# Shaping a minibinder against a bacterial macro domain protein

The target is a macro domain-containing protein from bacteria. Its binding site consists mostly of loops, where lysines and arginines mingle with aromatic side chains. The binder has 67 residues, forming two helices joined by a loop.

Target sequence: MVEKVLIGNIFDSKVQTLVNTVNCVGVMGKGLALEFKKQFPEMFKEYEKKCKDGEVRLGQPYLYKHSMYQWILLFPTKDDWRSISKLSDIEGGLLYLKKYYKDWEITSLAVPPLGCGLGALDWRIVGPTLYRHLNALDIPIELFAPQGTPAHELTPEFLANPSQAQLVEDTNGSKSKVEPGFISILEVLRRLEEMPYHWPVGRTVFQKICYFGTLLGLNTGLKFYRASYGPFSSELKTKLTKLSNNGLVSEEKSNNTFRIRVGKTFDDAKKMYADEIIKSEEIIAKLVDLFCRLDREKAEIAATVDFAWRTMKIKHTGKATEEDVLTEVMEWKKHRKPVYDRKEVIQTIHNLAVHRWLDLDPKKHLDECELLEV

Starting binder: MTPEEMINELLDALEYLLEYIDDYLVKHGIKEGSDENWEARKAAQEAEDFVDDVVEELEELMEEENN

Predicted structure:
């Protein structure tokens, strides 16, 4: 039963068994997992070999007995760097633990905030889930929350009451729900998957679809920034985690490709949000037309050109010219590896202007031809 | 450069490179289960862990500046 909910250093706990959150690849390279590797190098060696042999699996925690008085429960929460922690995988691991902890002779536990972190599950979702499952165990348990968790989110009242936990998430904003514009984004994905010869949609292309969708007026709540392979929104990983845990998307690694696809619950969500789709049909169709022909690099160039045009400071009156946009793109991307091919950037500027993605000064088109003759 | 801009730059570059690595393995027929595939996946996970640590430190700086 959970006796304490706290923020702090799990290694200061006096429990028999410390829980270590791990991936299935064989790396403990940050945060808590890195500290476990430093303190328990033989535990890491066993874990690494098990990962290489495919023996570390989501939903199957395993026990490492370091000493007579100190044990480590390795709890897989994601497969690899591309994976998203799913609440169902955490629940599966907790059910597995409930089934075996007595047979393993576990007498007390310290549990970190499983599946929380950058772009991962929110404590307001995971905390109540951990609290419910761990309270079913007949041993002393200390449950650790992420740094910065508000004090009221550590209380039994918050953690034991799913309605209050859900209410607080709604009050604290968008972290527990995705914006309705994502239903339209997912319809773009569905239509692209139905087209012959489309390019696979990975996270990079998905970023650019979300970029253009947001700029055309879809409510995604995303903010985009200039970056070396951007435009980019760091918030998108959190949104993707929520979409995945609601069954709206699936991120699948296969022998051939990694892809983002619409998930099992999308058809029901589409019915529930039919008005969003109807209102956004022109935007959806425009996005499908743009992205059906773009590979990853071309999608990046297109988004870069559009963002450069929208955010640039021009030093003259009137509309930006093709030369202005080209100069801004090339300066923004000067440190990118490899450097952009100027011909591809110029062609992208022309194509986006012709298709009315950009509103440029048509009289300056001839100046772009001069730049091509370097 | 603000800490927020640094976070976006780091995460953008990481996402690009990790996706590039996956495409490279597929393009060159480096099959899942091989030592080469596993070493590449391990290197990719190490890079993600490093960047995530830096991002967490930058987020701490943002909170201190807002206080």
């Amino acid at each position: 039963m959970v006796e304490k909910v706290l923020i702090g250093n799990i290694f200061d706990s006096k429990v028999q068994t410390l829980v270590n959150t791990v991936n299935c690849v064989g790396v403990m390279g940050k945060g808590l997992a890195l500290e476990f590797k430093k303190q328990f190098p033989e535990m890491f060696k066993e874990y690494e070999k098990k990962c290489k042999d495919g023996e570390v699996r989501l939903g199957q925690p395993y026990l490492y007995k370091h000493s007579m008085y100190q044990w480590i429960l390795l709890f897989p929460t994601k497969d690899d760097w591309r994976s998203i922690s799913k609440l169902s995988d955490i629940e599966g691991g907790l059910l597995y633990l409930k089934k075996y902890y007595k047979d393993w002779e576990i007498t007390s536990l310290a549990v970190p905030p499983l599946g929380c972190g950058l772009g991962a599950l929110d404590w307001r979702i995971v905390g109540p889930t951990l609290y419910r499952h761990l309270n079913a165990l007949d041993i002393p348990i200390e449950l650790f929350a992420p740094q910065g968790t508000p004090a009221h989110e550590l209380t039994p009242e918050f953690l034991a009451n799913p309605s209050q936990a859900q209410l607080v998430e709604d009050t604290n904003g968008s972290k527990s729900k995705v914006e309705p514009g994502f239903i339209s984004i997912l319809e773009v994905l569905r239509r692209l998957e139905e087209m012959p010869y489309h390019w696979p949609v990975g996270r990079t292309v998905f970023q650019k679809i979300c970029y253009f969708g947001t700029l055309l007026g879809l409510n995604t709540g995303l903010k985009f920034y200039r970056a070396s392979y951007g435009p980019f929104s760091s918030e998108l990983k959190t949104k993707l985690t929520k979409l995945s845990n609601n069954g709206l998307v699936s991120e699948e690694k296969s022998n051939n490709t990694f892809r983002i696809r619409v998930g099992k619950t999308f058809d029901d969500a589409k019915k529930m949000y039919a008005d969003e789709i109807i209102k956004s049909e022109e935007i959806i169709a425009k996005l499908v037309d743009l992205f059906c022909r773009l590979d990853r690099e071309k999608a990046e160039i297109a988004a870069t050109v559009d963002f450069a045009w929208r955010t640039m400071k021009i030093k003259h009156t009137g509309k930006a010219t093709e030369e202005d946009v080209l100069t801004e793109v090339m300066e923004w991307k000067k440190h990118r590896k490899p450097v952009y091919d100027r011909k591809e950037v110029i062609q992208t500027i022309h194509n986006l202007a012709v298709h009315r993605w950009l509103d440029l000064d048509p009289k300056k088109h001839l100046d772009e031809c001069e730049l091509l003759e370097v | 450069m603000t800490p927020e801009e640094m976070i976006n730059e780091l995460l953008d570059a990481l996402e690009y490179l990790l996706e590039y690595i996956d495409d490279y393995l597929v393009k060159h027929g480096i099959k899942e289960g091989s030592d080469e595939n596993w070493e590449a996946r391990k290197a990719a996970q190490e890079a993600e862990d490093f960047v995530d640590d830096v991002v967490e430190e930058l987020e701490e700086l943002m909170e201190e500046e807002n206080n």

Every structure and binding outcome here is computed, not measured. Each candidate makes replacements in the working design, the best binder so far, and is compared with it.

## 1. V55N+E59K

Q: In helix 2, V55 rests on target L118, which E59 only grazes. I need a binder at least as good as the working design. Does V55N+E59K clear that bar?

A: No, it is predicted to fall short. N55 leaves L118 and only brushes target S234, while K59 finds no steady partner. Losing a nonpolar contact and adding positive charge near a basic site could both hurt. The starting binder stays.

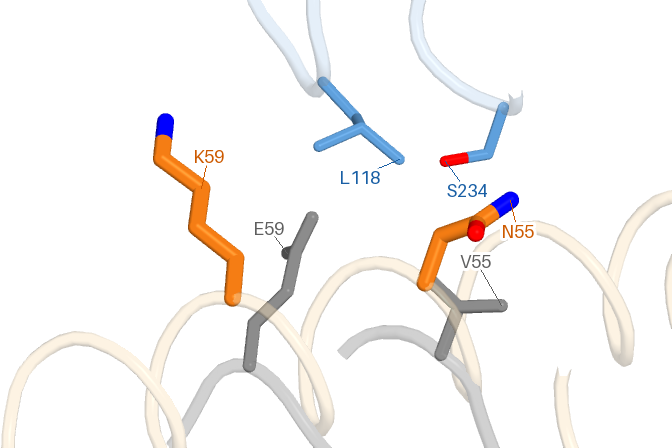
V55N and E59K with target L118 and S234, showing old side chains in gray, new ones in orange and target residues in blue. These views use one predicted model apiece and draw its polar contacts as dashes; the discussion ignores those that don't recur across predictions.

## 2. L18E+E19D+R41A

Q: In helix 1, L18 touches target W81, and E19 hydrogen-bonds to target R203, T204 and R296. In helix 2, R41 contacts target D80 and W81 but sits near the like-charged K253. Which binds more tightly, L18E+E19D+R41A or the working design?

A: The candidate, by prediction. E18 keeps W81 and forms a salt bridge with R203, while D19 still holds T204. A41 gives up a salt bridge with D80 but ends the repulsion with K253. A more negative binder plausibly suits these basic surroundings. All three replacements carry forward.

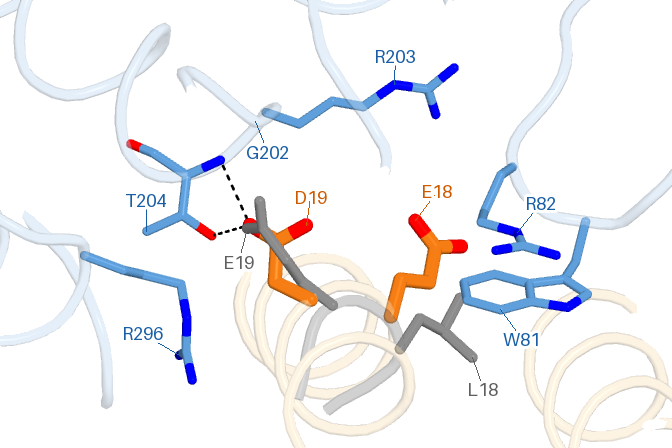
E19D and L18E with target W81, R82, R203, T204 and R296.

## 3. E32M+D53N+E59S

Q: The loop's E32 hydrogen-bonds to the backbone of target N255 and N256. In helix 2, D53 touches target K30 and E59 skims target L118. Does E32M+D53N+E59S weaken or strengthen the grip?

A: It greatly weakens the predicted grip and is dropped. M32 loses those bonds, and binder L25, I30 and N37 also let go of N256. N53 gains a backbone bond to target G29, while S59 has no steady contact. The loosened loop and the removal of three acids are likely causes.

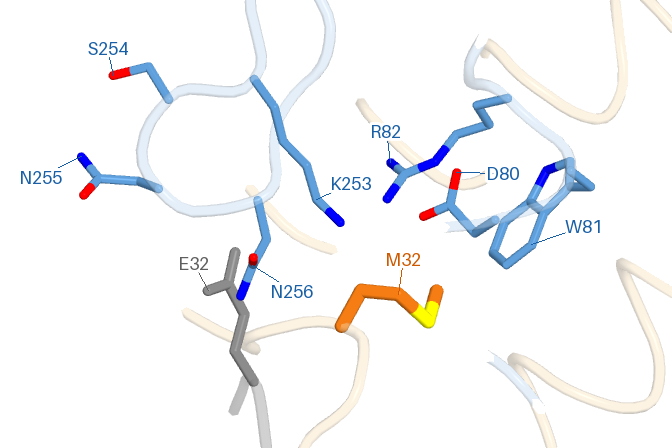
E32M with target D80, R82, N255 and N256.

## 4. E18K+A41V

Q: E18 lies against target W81 and pairs with R203, while A41 has only glancing contact with target V25 and W81. Does E18K+A41V at least match the working design?

A: No, it is predicted to fall far short and is discarded. No reliable binding arrangement emerges, so new contacts cannot be read. Lysine may be repelled by R203, though valine could contribute too.

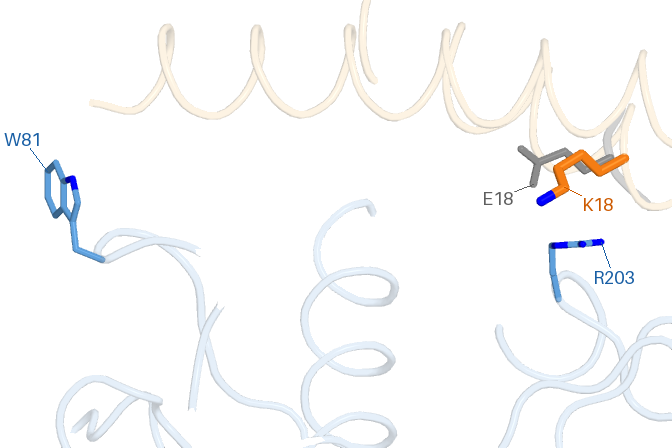
E18K with target W81 and R203.

## 5. E15L+N37H

Q: Helix 1's E15 lies against target R203, T204 and F232 and hydrogen-bonds to Q207. Helix 2's N37 hydrogen-bonds to target N256. Between E15L+N37H and the working design, which holds more tightly?

A: The candidate is predicted to, and becomes the working design. L15 loses Q207 but keeps the other neighbors, and H37 preserves the N256 bond. Leucine probably suits the ring of F232 better than a charged group does, although its effect is not isolated.

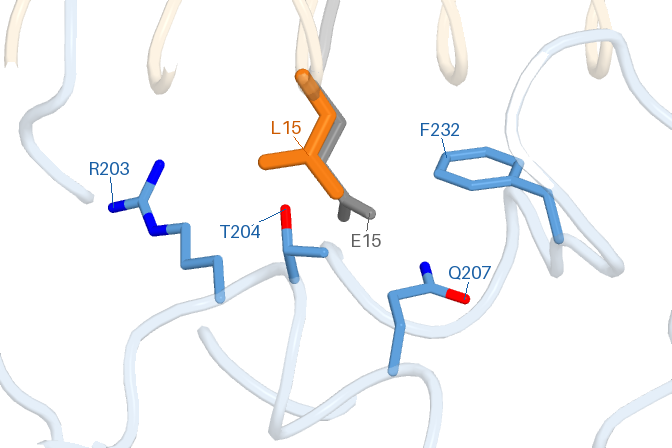
E15L with target R203, T204, Q207 and F232.

## 6. L25P+I30K+D52N

Q: L25, late in helix 1, touches target N256, as does the backbone of the loop's I30. Helix 2's D52 meets target L118 and forms a salt bridge with target K30. What does L25P+I30K+D52N do to the grip?

A: The modelled grip is much weaker, with no dependable placement on the target, and the candidate is set aside. Proline may disrupt the helix, asparagine cannot form a salt bridge, and lysine adds positive charge. Their effects cannot be separated.

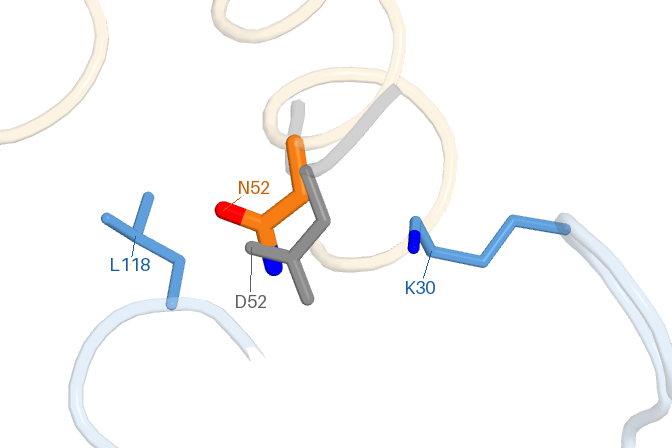
D52N with target K30 and L118.

## 7. E9P+D22N+I30F

Q: In helix 1, E9 touches target A227 and hydrogen-bonds to S228, while D22 pairs with target R82. I30's backbone bonds to target N256. Is E9P+D22N+I30F at least as good as the working design?

A: No, it is predicted to be far worse and is not kept. P9 reaches S228 only through its backbone, N22 trades R82 for target F258, and F30 loses N256. Helix strain and the missing salt bridge are plausible causes.

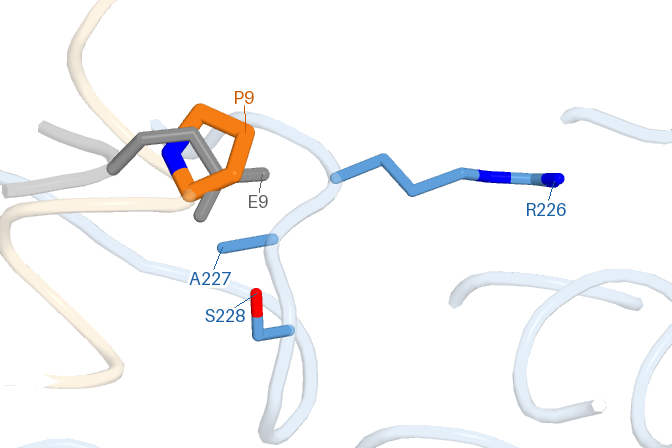
E9P with target R226, A227 and S228.

## 8. E5K+L25I+I30Y

Q: Early in helix 1, E5 just reaches target Y225, while L25 and I30 both meet target N256. Which is the tighter binder, E5K+L25I+I30Y or the working design?

A: The working design, as modelled, so it stays. I25 and Y30 retain N256, but binder H37 loses its bond there, and K5 has no steady partner. These modest shifts do not clearly explain the decline.

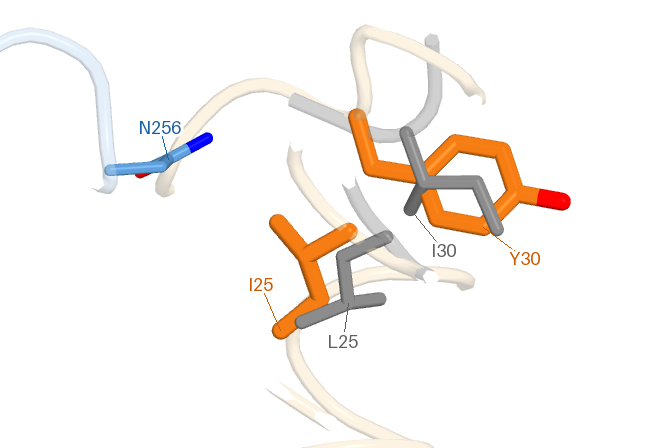
L25I and I30Y with target N256.

## 9. D22E+Q45A+D53A

Q: D22 pairs with target R82. In helix 2, Q45 lies against target N23, V27 and W81, while D53 grazes target G29, K30 and G31. Does D22E+Q45A+D53A loosen or tighten the hold?

A: Neither; the predicted hold is essentially unchanged, so the working design stays. The longer E22 keeps R82 and reaches target N256, T257 and the F258 backbone. A45 touches target V25 and V27 but loses N23 and W81, and A53 remains peripheral. Gains and losses may cancel.

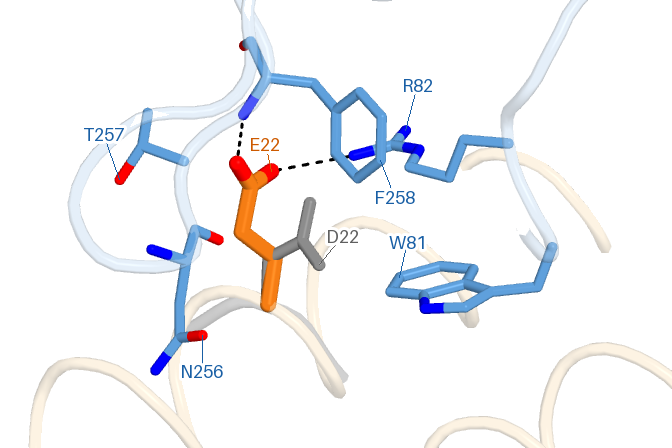
D22E with target W81, R82, N256, T257 and F258.

## 10. L11F+Y16H+D22E

Q: Along helix 1, L11 touches target F232 and S234, Y16 rests on target Y229, and D22 pairs with target R82. Does L11F+Y16H+D22E measure up to the working design?

A: Yes, it is predicted to surpass it, and all three replacements carry forward. F11 and H16 keep their predecessors' partners, while E22 again adds N256, T257 and F258. A ring beside F232 and a longer acid may both help, but neither is tested alone.

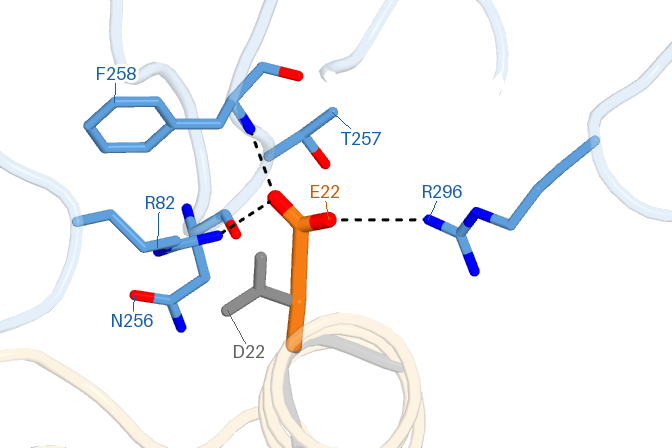
D22E with target R82, N256, T257, F258 and R296.

## 11. N8E+D12S+A44G

Q: In helix 1, N8 touches target Y225 and F232 and hydrogen-bonds to S234. D12 touches target A227, Y229 and F232 and bonds to the S228 and Y229 backbone. Helix 2's A44 meets target W81. Which binds better, N8E+D12S+A44G or the working design?

A: Neither; they look equivalent in prediction, and the working design stays. E8 preserves the S234 bonds, but S12 keeps only F232 and G44 scarcely reaches W81. The contacts do not explain why these losses are tolerated.

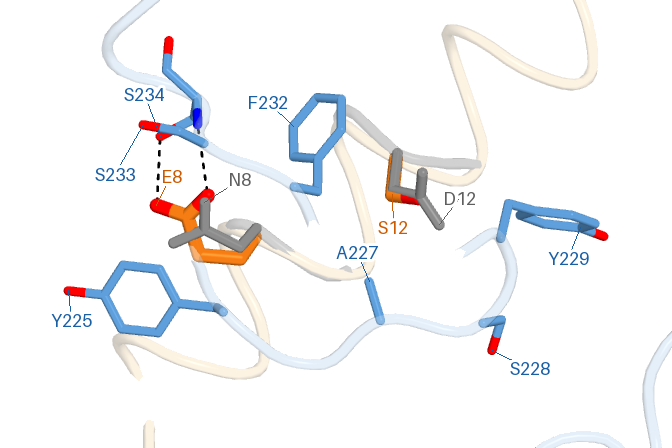
N8E and D12S with target Y225, A227, S228, Y229, F232 and S234.

## 12. D23L+H37F+A41E

Q: Helix 1's D23 forms a salt bridge with target R296, H37 bonds to target N256, and A41 skims target V25 and W81. How does D23L+H37F+A41E affect the grip?

A: It weakens the predicted grip and is dropped. L23 and F37 cannot make those polar links, and binder D19 also loses its salt bridge to R296. E41 sits near target D80, where repulsion is likely. Position 41 apparently risks a charge conflict with either sign.

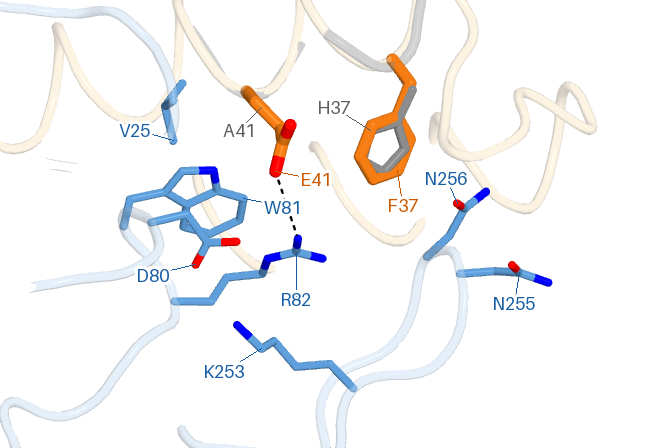
A41E and H37F with target V25, D80, W81, R82 and N256.

## 13. E22Y+A44I+Q45Y

Q: E22 engages target R82, N256, T257 and F258. A44 and Q45 both touch target W81, and Q45 also meets target N23 and V27. Does E22Y+A44I+Q45Y reach the working design's standard?

A: No, it is predicted to fall far below it and is discarded. The binder shifts: Y22 keeps only F258, I44 leaves W81, and Y45 moves to target E252. The bulkier side chains probably do not fit around W81, and the R82 salt bridge is gone.

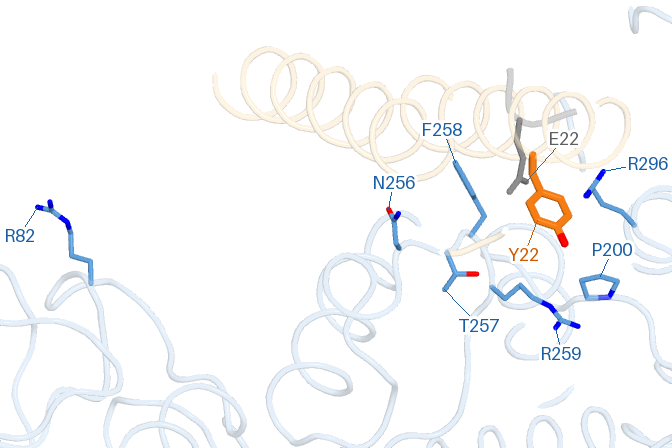
E22Y with target R82, N256, T257 and F258.

## 14. E18Q+D19G+V26S

Q: In helix 1, E18 touches target W81, D19 links to target T204 and R296, and V26 rests on target N256. Which grips harder, E18Q+D19G+V26S or the working design?

A: Prediction favors the working design, which stays. Q18 keeps W81, but G19 offers only a backbone bond to R296, and S26 has little contact. Binder E22 also cedes its R82 salt bridge to E32. Fewer acids and a helix-loosening glycine may be responsible.

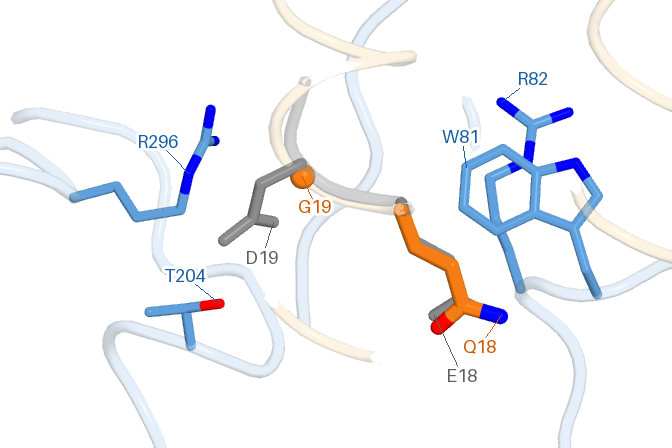
D19G and E18Q with target W81, R82, T204 and R296.

## 15. N8Y+D23Q+W38Y

Q: N8 touches target Y225 and F232 and bonds to S234, while D23 pairs with target R296. Helix 2's W38 bonds to the target's V25 backbone and lies against its E48 and K52. Does N8Y+D23Q+W38Y strengthen or weaken binding?

A: It sharply weakens predicted binding and is not kept. Y8 bonds to Y225 instead of S234, Q23 touches R296 without a salt bridge, and Y38 trades V25 for the backbone of target E48. Losing these polar anchors together is the likely cost.

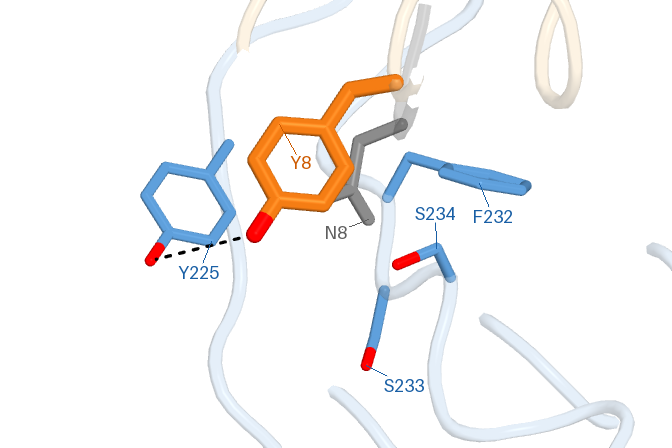
N8Y with target Y225, F232, S233 and S234.

## The resulting design

Candidate 10 is the best overall, carrying L11F+E15L+Y16H+L18E+E19D+D22E+N37H+R41A. It is predicted to bind far better than the starting binder, with a confidently modelled interface.

Final binder: MTPEEMINELFDALLHLEDYIEDYLVKHGIKEGSDEHWEAAKAAQEAEDFVDDVVEELEELMEEENN

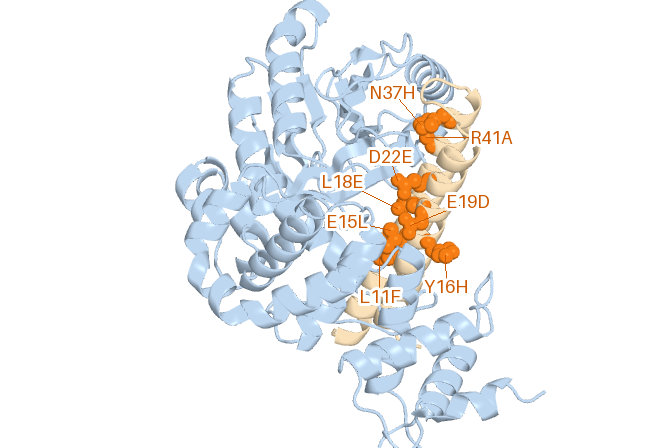
The final complex, with the target pale blue, the binder pale orange and the changed side chains as orange spheres.

## What this target wants

Replacements always came in groups, so preferences at single positions are inferences.

Along helix 1, the predictions favor nonpolar residues at 11 and 15 against target F232, and a hydrogen-bonding asparagine or glutamate at 8 for target S234. They favor acids at 18, 19, 22 and 23, near target R203, R296 and R82. Around target W81, binder I21 and Q45 supply packing, and positions 41 and 44 seem best kept small.

The best model also holds target N256 through L25, V26, the I30 backbone and H37, with E32 pairing to target K253. Helix 2 contributes W38, acids at 35, 48 and 52 facing target lysines, and nonpolar V55 against target L118.

The predictions argue against added lysines, proline or glycine in helix 1, charge at 41, bulk at 44 and 45, and removing the acids that pair with this site's basic residues.